Engineer: This site mixes charged and polar side chains with a few aromatic rings, so a binder has to cover nonpolar surface without stranding groups that need water or a partner. The target is a bacterial flavin reductase like domain-containing protein, and the binder is an 84-residue minibinder.

Target sequence: MQKLSPYELPLNAFQAIGKQWAMITTQRGDMINTMTASWGGVGILWNKPVTYVFLRPQRFTRELLDGSELFSVCFLPEDYRKQLSYCGAHSGRDGDKLAACGFSALHLDGAPVLAQSQTALTCRKLFCQQLDPAGFIDTSLDAANYPQKDYHFLYVSEILGAYLF

Starting binder: QNIDFENFDEEQMELAFEYLAKIFNDQNQEGYDILNENPELREMHEELLDLYEEGDIEAFKELFMELLELYAELKREYRERRAQ

In silico complex, binder last:
Amino acid sequence: MQKLSPYELPLNAFQAIGKQWAMITTQRGDMINTMTASWGGVGILWNKPVTYVFLRPQRFTRELLDGSELFSVCFLPEDYRKQLSYCGAHSGRDGDKLAACGFSALHLDGAPVLAQSQTALTCRKLFCQQLDPAGFIDTSLDAANYPQKDYHFLYVSEILGAYLF
Amino acid sequence: QNIDFENFDEEQMELAFEYLAKIFNDQNQEGYDILNENPELREMHEELLDLYEEGDIEAFKELFMELLELYAELKREYRERRAQ
């Protein structure tokens, strides 16, 4: 396992997030939860390398993330695609997803990280705002994605460390 | 997503798996709700994940087609409830 600067990490965000899918890993007390996300991003904001994480208001992961300063964005090897689909389709409210998938966690920079990661980003929250429907310039996106008006919360978070396993 | 059911090979199974992951996840509220509100659909989805891992293309195809029929019915019902 090697810690890198985010600027040195060989990551194609479109492939890693959109095709391989990301695992958002959170912790509160003894409970560690993970969720599969195929929407999101990485970039630079406020002169910091950051992650962009989107969560609907009713998701268990949002409750945990709101109560946590630190979390991770994990990218797993292709061998775990079944487990990623499972974690994207099930709520941590209904059971221990790590146990169900045979995942284990370790801590890097104080954040929970899946031990099965190929690449991991440890994150500290900086900013959170719910998407404002008045901001839709292409209003078809509002209609298609938010018929129940459950607009995503955007979390902008500083990358504390980038890890290549 | 143009899945070729007449020539359903490993590539088509991968496309179908990606489709399932897109509709049944927490970024898509409709599919997420439908999946979690309907135990039969959840069981079919979990079995499809097992068949995908095993590489059982013919069994996967058969169950995937059954799931699509059930999902279409459940989606109509879901939308009717939300329209009230």

Analyst: All structures and binding effects here come from prediction, not laboratory measurement. The starting binder, our first baseline, sets its first and third helices against the target's Trp21 and the stretch from Arg81 to His90. The loop after its first helix reaches the target's Arg56 and Arg59.

Engineer: The binder's Glu53, in the third helix, lies against the target's Lys82 and forms a salt bridge with it. Does Glu53Asp raise, lower or preserve predicted binding?

Analyst: It preserves it. The shorter Asp still touches Lys82 but loses the bridge, which seems dispensable here. The baseline stays.

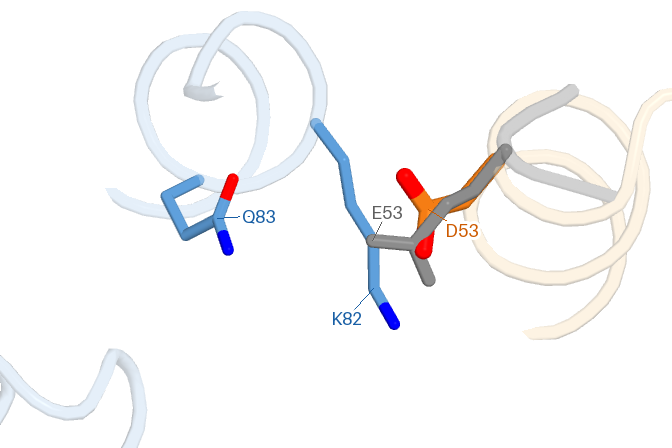
Glu53Asp near the target's Lys82 and Gln83, with the old side chain gray, the new one orange and target residues blue. The close-ups each come from a single predicted structure, whose polar contacts are dashed; a bond that most other predictions lack is treated as absent in the text.

Engineer: The binder's Phe17, in the first helix, rests on the target's Trp21, Arg81, Lys82 and Ser85, while Arg42, in the third, grazes the target's His90. Does Phe17Asn+Arg42Tyr push predicted affinity up or down?

Analyst: Down. No reliable pose emerges, and this mutant alone cannot tell us which mutation is responsible.

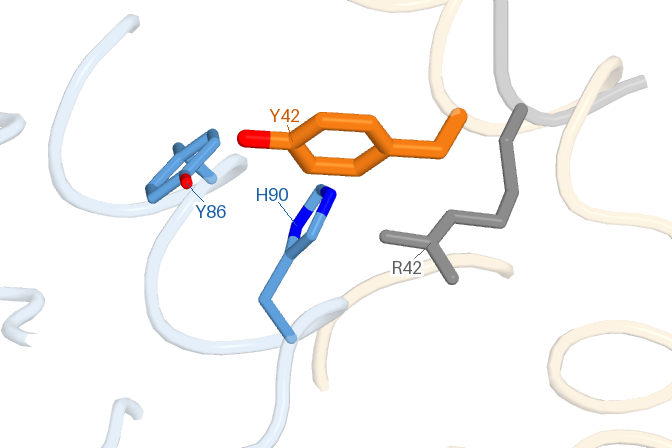
Arg42Tyr laid onto the baseline pose, near the target's Tyr86 and His90.

Engineer: Take Phe17Asn alone, replacing that same ring. Is it predicted to bind better than the baseline?

Analyst: No, they're on par. Asn17 makes no lasting contact and the binder shifts. Its Glu14 and Glu18 lose their bridges to the target's Arg81, but Glu14 pairs with the target's Lys19, which may compensate. The previous loss therefore probably involves Tyr42, alone or in combination. We keep Phe17.

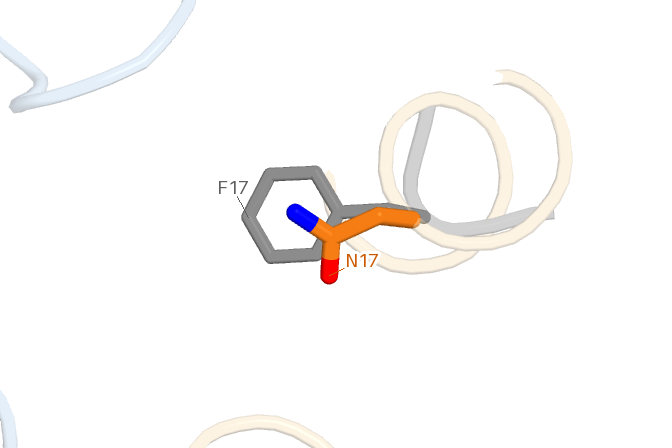
Phe17Asn, with the old binder laid onto the new pose and no target residue close enough to draw.

Engineer: The binder's Tyr78, in the fourth helix, only brushes the target's Gln148. Is Tyr78Phe a predicted improvement?

Analyst: No, it's on par. Phe makes no persistent contact, so the hydroxyl appears to add little in this baseline, which stands.

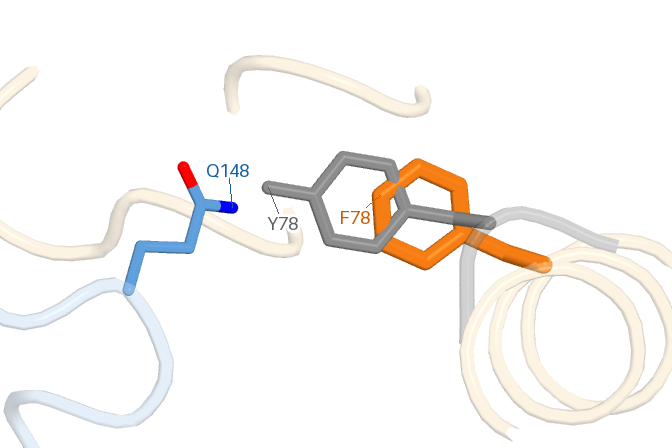
Tyr78Phe beside the target's Gln148.

Engineer: The binder's Asn25, in the first helix, sits on the target's Gly88, and Tyr52, in the third, hydrogen-bonds to the target's Arg81. Does Asn25Tyr+Tyr52Asn raise, lower or preserve predicted binding?

Analyst: It preserves it. Tyr25 spreads over the target's Thr36, Ala37, Ser38 and Gly88 and bonds to the Ser38 backbone, while Asn52 loses contact. Gain and loss may cancel, and neither mutation is kept.

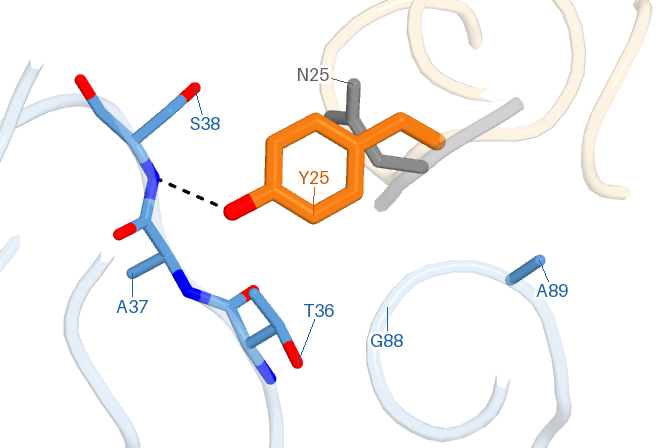
Asn25Tyr among the target's Thr36, Ala37, Ser38, Gly88 and Ala89.

Engineer: The binder's Leu35, in the second helix, just reaches the target's Ala89. Does Leu35Ala move predicted affinity up or down?

Analyst: Neither direction, it seems. Ala no longer holds that contact, which was probably too marginal to matter. Leu35 stays.

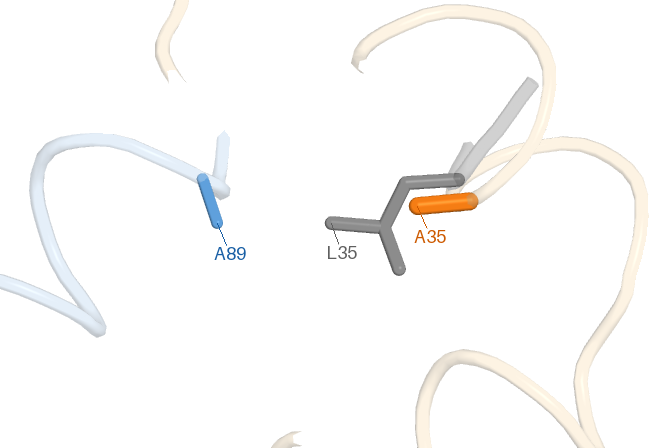
Leu35Ala near the target's Ala89.

Engineer: The binder's loop residue Asp26 touches the target's Met35 and Arg59, and its backbone bonds to Arg59 and Gly88. Tyr32, in the second helix, covers the target's Arg59 and Ala89; Leu49, in the third, covers its Lys82 and Tyr86. Is Asp26Gln+Tyr32Asp+Leu49Asp predicted to be the better binder?

Analyst: No, it's far poorer, with no dependable pose. Replacing large packing residues with carboxylates plausibly removes nonpolar contact and makes shedding water costly, though no single mutation can be blamed.

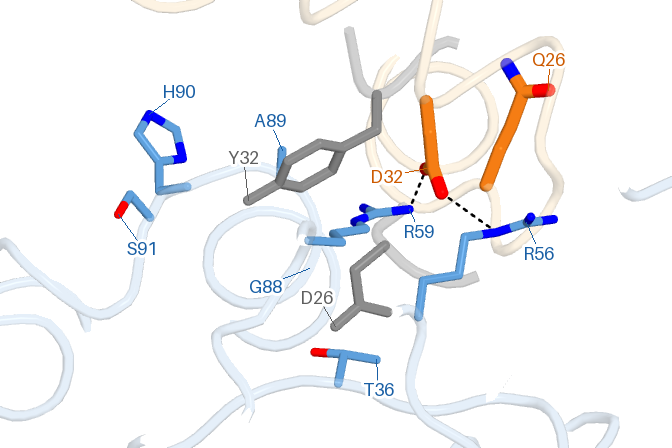
Tyr32Asp and Asp26Gln near the target's Arg56, Arg59, Gly88 and Ala89.

Engineer: Back to the binder's Phe17, against the target's Trp21, Arg81, Lys82 and Ser85. Does Phe17Trp improve predicted binding?

Analyst: No, it's a step backward, and the pose becomes uncertain. Since the small Asn is tolerated, the larger double ring may simply not fit.

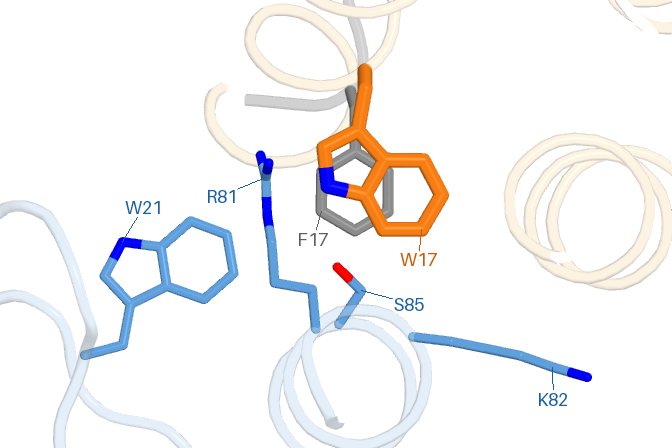
Phe17Trp beside the target's Trp21, Arg81, Lys82 and Ser85.

Engineer: The binder's Leu49 lies on the target's Lys82 and Tyr86. Does Leu49Val raise, lower or preserve predicted binding?

Analyst: It lowers it, leaving no trustworthy pose. Val is nonpolar too, but shorter and less suited to a helix, so Leu probably supplies reach or helix stability.

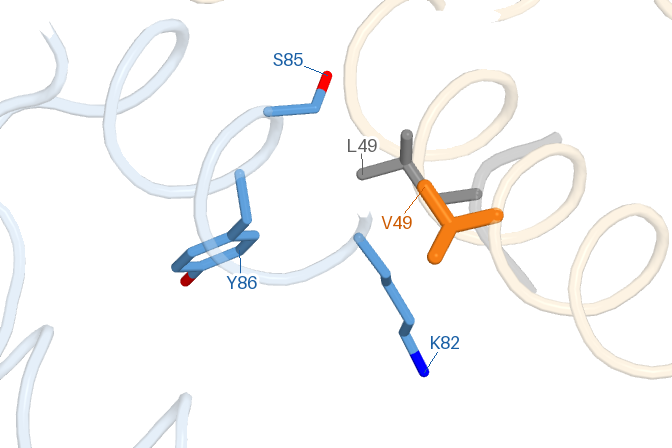
Leu49Val laid onto the baseline pose, near the target's Lys82, Ser85 and Tyr86.

Engineer: The binder's Ala21, in the first helix, touches the target's Trp21, and its Arg42 skims the target's His90. Does Ala21Leu+Arg42Met send predicted affinity up or down?

Analyst: Up, and this becomes the baseline. Leu21 rests on the target's Trp21, and Met42 on its Ala89 and His90. The pose shifts, bringing the binder's Phe24 onto Ala89 and its Asn25 into a bond with the target's Thr36 backbone. Better nonpolar coverage is a likely reason, but the credit belongs to the pair.

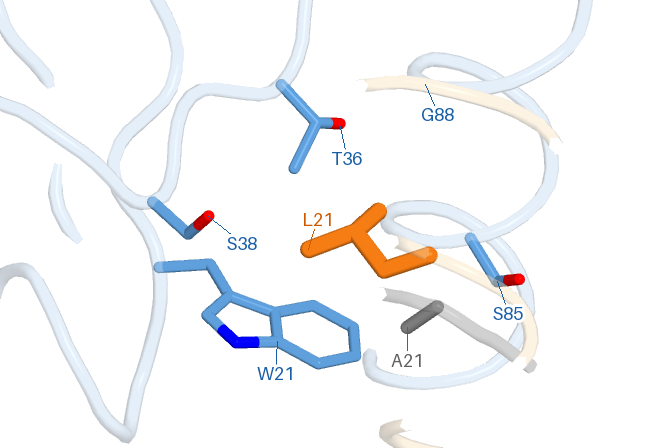
Ala21Leu near the target's Trp21, Thr36, Ser38, Ser85 and Gly88.

Engineer: The binder's loop residue Asn28 hydrogen-bonds to the target's Gln148. Is Asn28Gly predicted to bind better than this baseline?

Analyst: Yes, it's the better binder, and we carry it forward. Gly28 only brushes the target's Arg56, Gln58 and Asp150, but the binder's Gln29 gains a hydrogen bond to Gln58. Glycine allows backbone angles that other residues resist, which may help the loop settle.

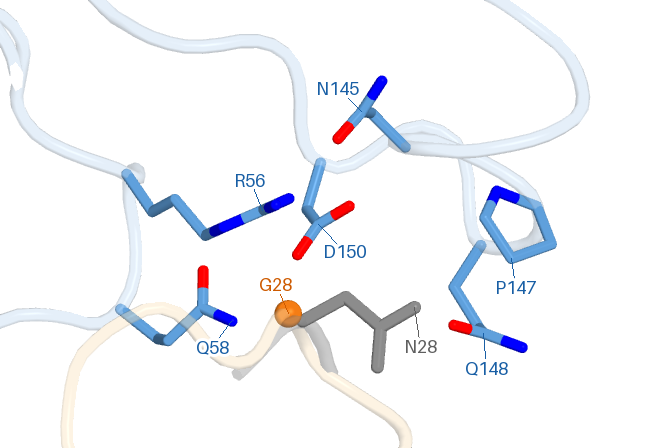
Asn28Gly near the target's Arg56, Gln58, Gln148 and Asp150.

Engineer: The binder's Phe17 now contacts the target's Trp21, Arg81 and Ser85. Is Phe17Tyr a predicted improvement?

Analyst: No, it's a large step backward, with no convincing pose. The added hydroxyl may lack room or a partner. Together with Trp, it suggests little tolerance for anything longer than Phe.

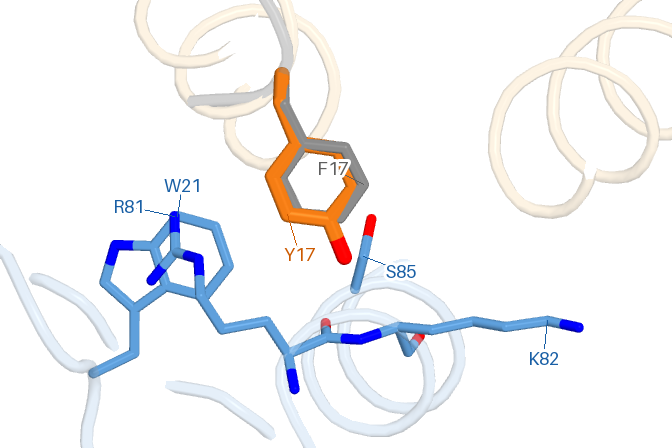
Phe17Tyr laid onto the baseline pose, beside the target's Trp21, Arg81, Lys82 and Ser85.

Engineer: The binder's Leu21 meets the target's Trp21, and Gly28 lightly touches the target's Arg56, Gln58 and Asp150. Glu46, in the third helix, packs against and bonds to the target's His90. Does Leu21Phe+Gly28Asn+Glu46Tyr raise, lower or preserve predicted binding?

Analyst: It lowers it sharply. Phe21 adds contact with the target's Thr36, Ser38 and Ser85, Asn28 meets its Arg56, and Tyr46 reaches its Tyr86 while still bonding to His90. Yet the binder's Gln29 loses its bond to the target's Gln58. Undoing the favorable glycine probably contributes, and the new rings may crowd the interface.

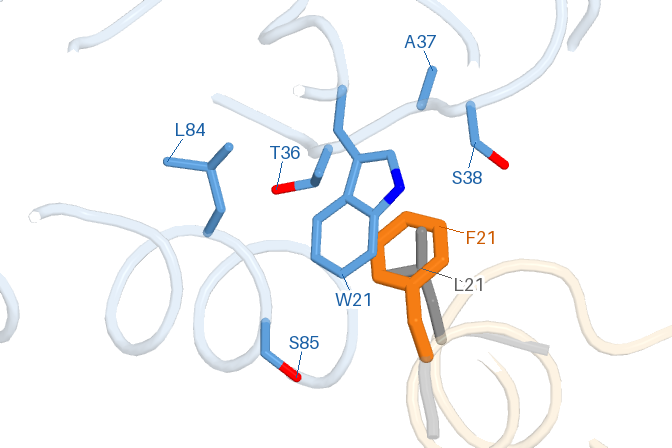
Leu21Phe among the target's Trp21, Thr36, Ser38 and Ser85.

Engineer: With the binder's Leu21 on the target's Trp21 and its Glu53 bridging to the target's Lys82, does Leu21Ala+Glu53Asp push predicted affinity up or down?

Analyst: Down. Both residues still touch their partners, but the bridge goes, as does the bond from the binder's Asn25 to the target's Thr36. Glu53Asp alone is neutral in the starting binder, so losing Leu's bulk is the likelier cause.

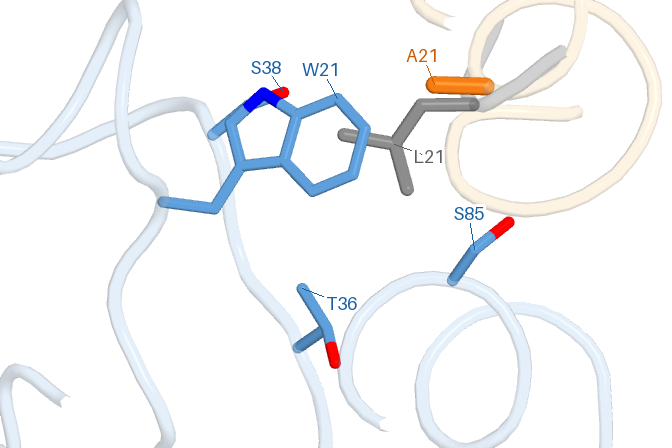
Leu21Ala near the target's Trp21, Thr36, Ser38 and Ser85.

Engineer: The binder's Glu46 bonds to the target's His90, Glu53 pairs with the target's Lys82, and Lys75, in the fourth helix, has no regular target contact. Is Glu46Asp+Glu53Asp+Lys75Arg predicted to be the better binder?

Analyst: Yes, and it becomes the baseline. Asp46 keeps the hydrogen bond, Asp53 holds the bridge this time, and Arg75 stays clear of the target. The binder's Leu21, His45 and Tyr78 gain contacts with the target's Thr36, Ala89 and Gln148, respectively. Shorter acids may allow closer seating, but the individual contributions are unresolved.

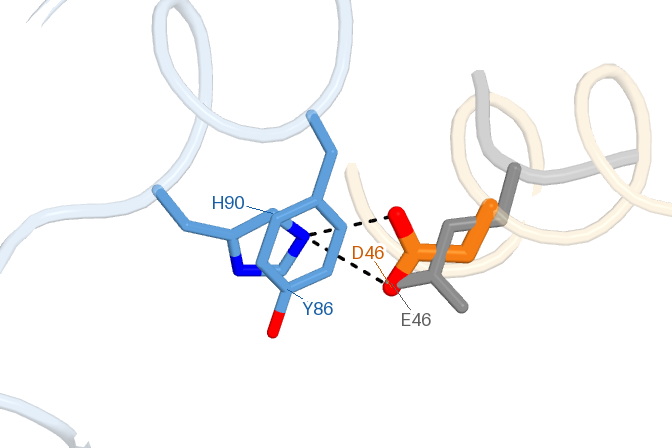
Glu46Asp beside the target's Tyr86 and His90.

Engineer: In the binder's first helix, Glu14 grazes the target's Lys19 and Arg81, and Leu21 covers its Trp21 and Thr36. The binder's Asn25 bonds to the target's Thr36 backbone and Arg59 and rests on Gly88. Does Glu14Asp+Leu21Pro+Asn25Gln improve predicted binding?

Analyst: No, it's a large step backward. Asp14 loses contact, Pro21 keeps only the target's Trp21, and Gln25 loses the side-chain bonds to Thr36 and Arg59. Proline may also distort the helix, though its effect isn't isolated.

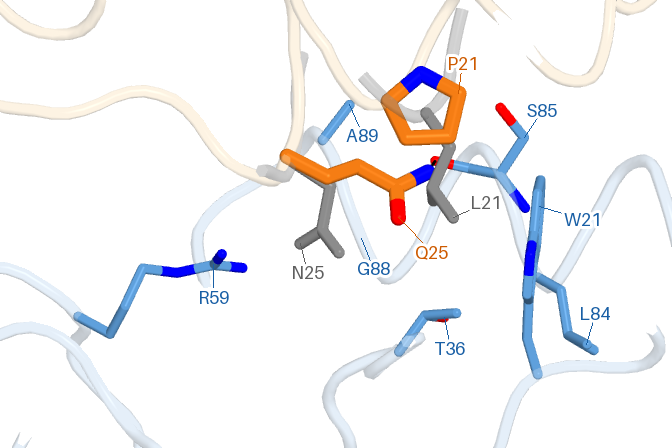
Asn25Gln and Leu21Pro near the target's Trp21, Thr36, Arg59 and Gly88.

Engineer: In this baseline, the binder's Phe17 lies against the target's Arg81 and Ser85. Does Phe17Arg raise, lower or preserve predicted binding?

Analyst: It lowers it greatly. Arg17 bridges to the target's Glu78 but sits near the positive Arg81. The pose shifts, and the binder's Leu21 and Asn25 leave the target's Thr36. Repulsion and extra length probably outweigh the new bridge.

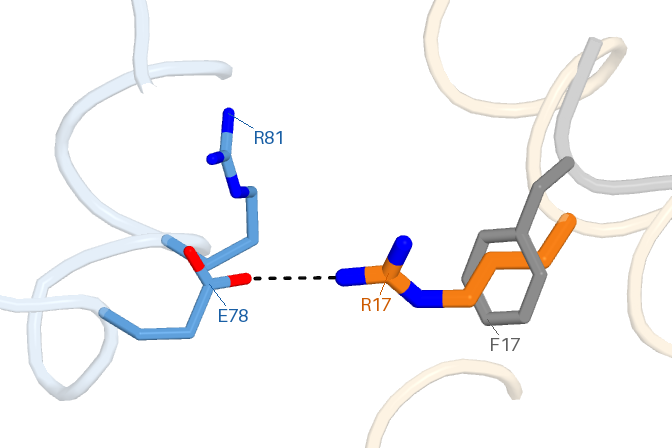
Phe17Arg with the old binder laid onto the new pose, near the target's Glu78 and Arg81.

Engineer: The binder's Gln29, in the second helix, bonds to the target's Gln58, touches Gln148 and reaches Asp150 through a backbone hydrogen bond. The binder's Asp53 pairs with the target's Lys82. Does Gln29Ser+Asp53Asn move predicted affinity up or down?

Analyst: Far down. Ser29 merely skims the target's Arg56, neutral Asn53 touches Lys82 without a salt bridge, and the pose shifts. Since that bridge seems dispensable in the starting binder, Gln29 may be the greater loss, but this mutant can't separate them.

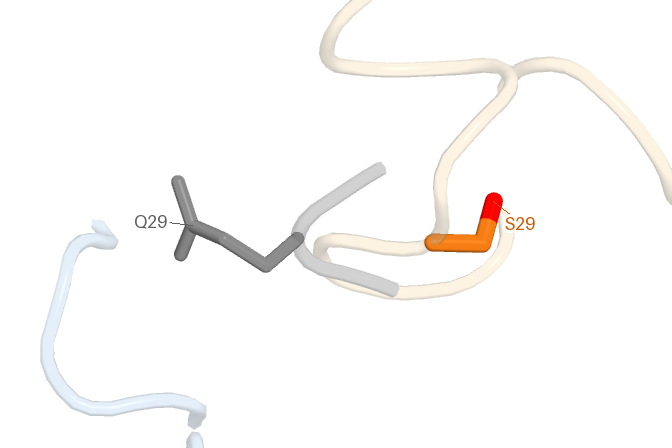
Gln29Ser, with the old binder laid onto the new pose and no target residue close enough to draw.

Engineer: Which design comes out best overall?

Analyst: The baseline carrying Ala21Leu+Asn28Gly+Arg42Met+Glu46Asp+Glu53Asp+Lys75Arg. It is predicted to bind far better than the start, with a confidently modelled interface.

Final binder: QNIDFENFDEEQMELAFEYLLKIFNDQGQEGYDILNENPELMEMHDELLDLYDEGDIEAFKELFMELLELYAELRREYRERRAQ

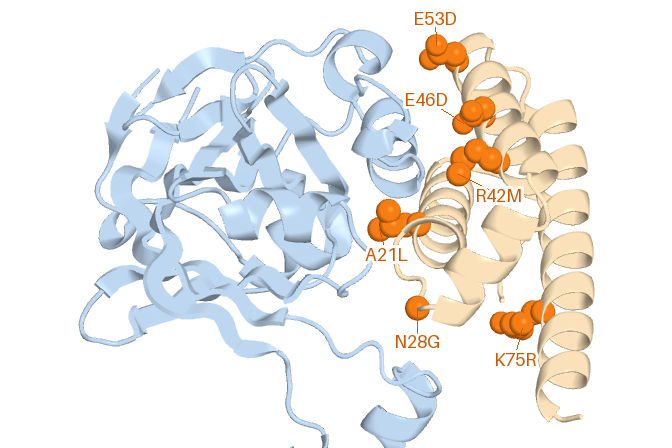
The whole final complex, with the target pale blue, the binder pale orange and side chains that differ from the start as orange spheres.

Engineer: What does this target want from a binder?

Analyst: The predictions favor nonpolar side chains of the right size. That means the binder's Phe17 against the target's Arg81 and Ser85, Leu21 on its Trp21 and Thr36, Met42 on its Ala89 and His90, and Leu49 on its Lys82 and Tyr86.

Around these, they favor glycine at binder position 28 and polar groups that reach their partners. The binder's Asn25 bonds to the target's Thr36 and Arg59, Gln29 to its Gln58, and Tyr32 to its Arg59. Short acids at binder positions 46 and 53 meet the target's His90 and Lys82. Much of this evidence comes from combined mutations, so it supports the arrangement more firmly than each residue.

They argue against larger or positively charged residues at binder position 17 and against Val at 49. More tentatively, avoid Ala or Pro at 21, Tyr at 42, Ser at 29, and acids at the packing positions 32 and 49.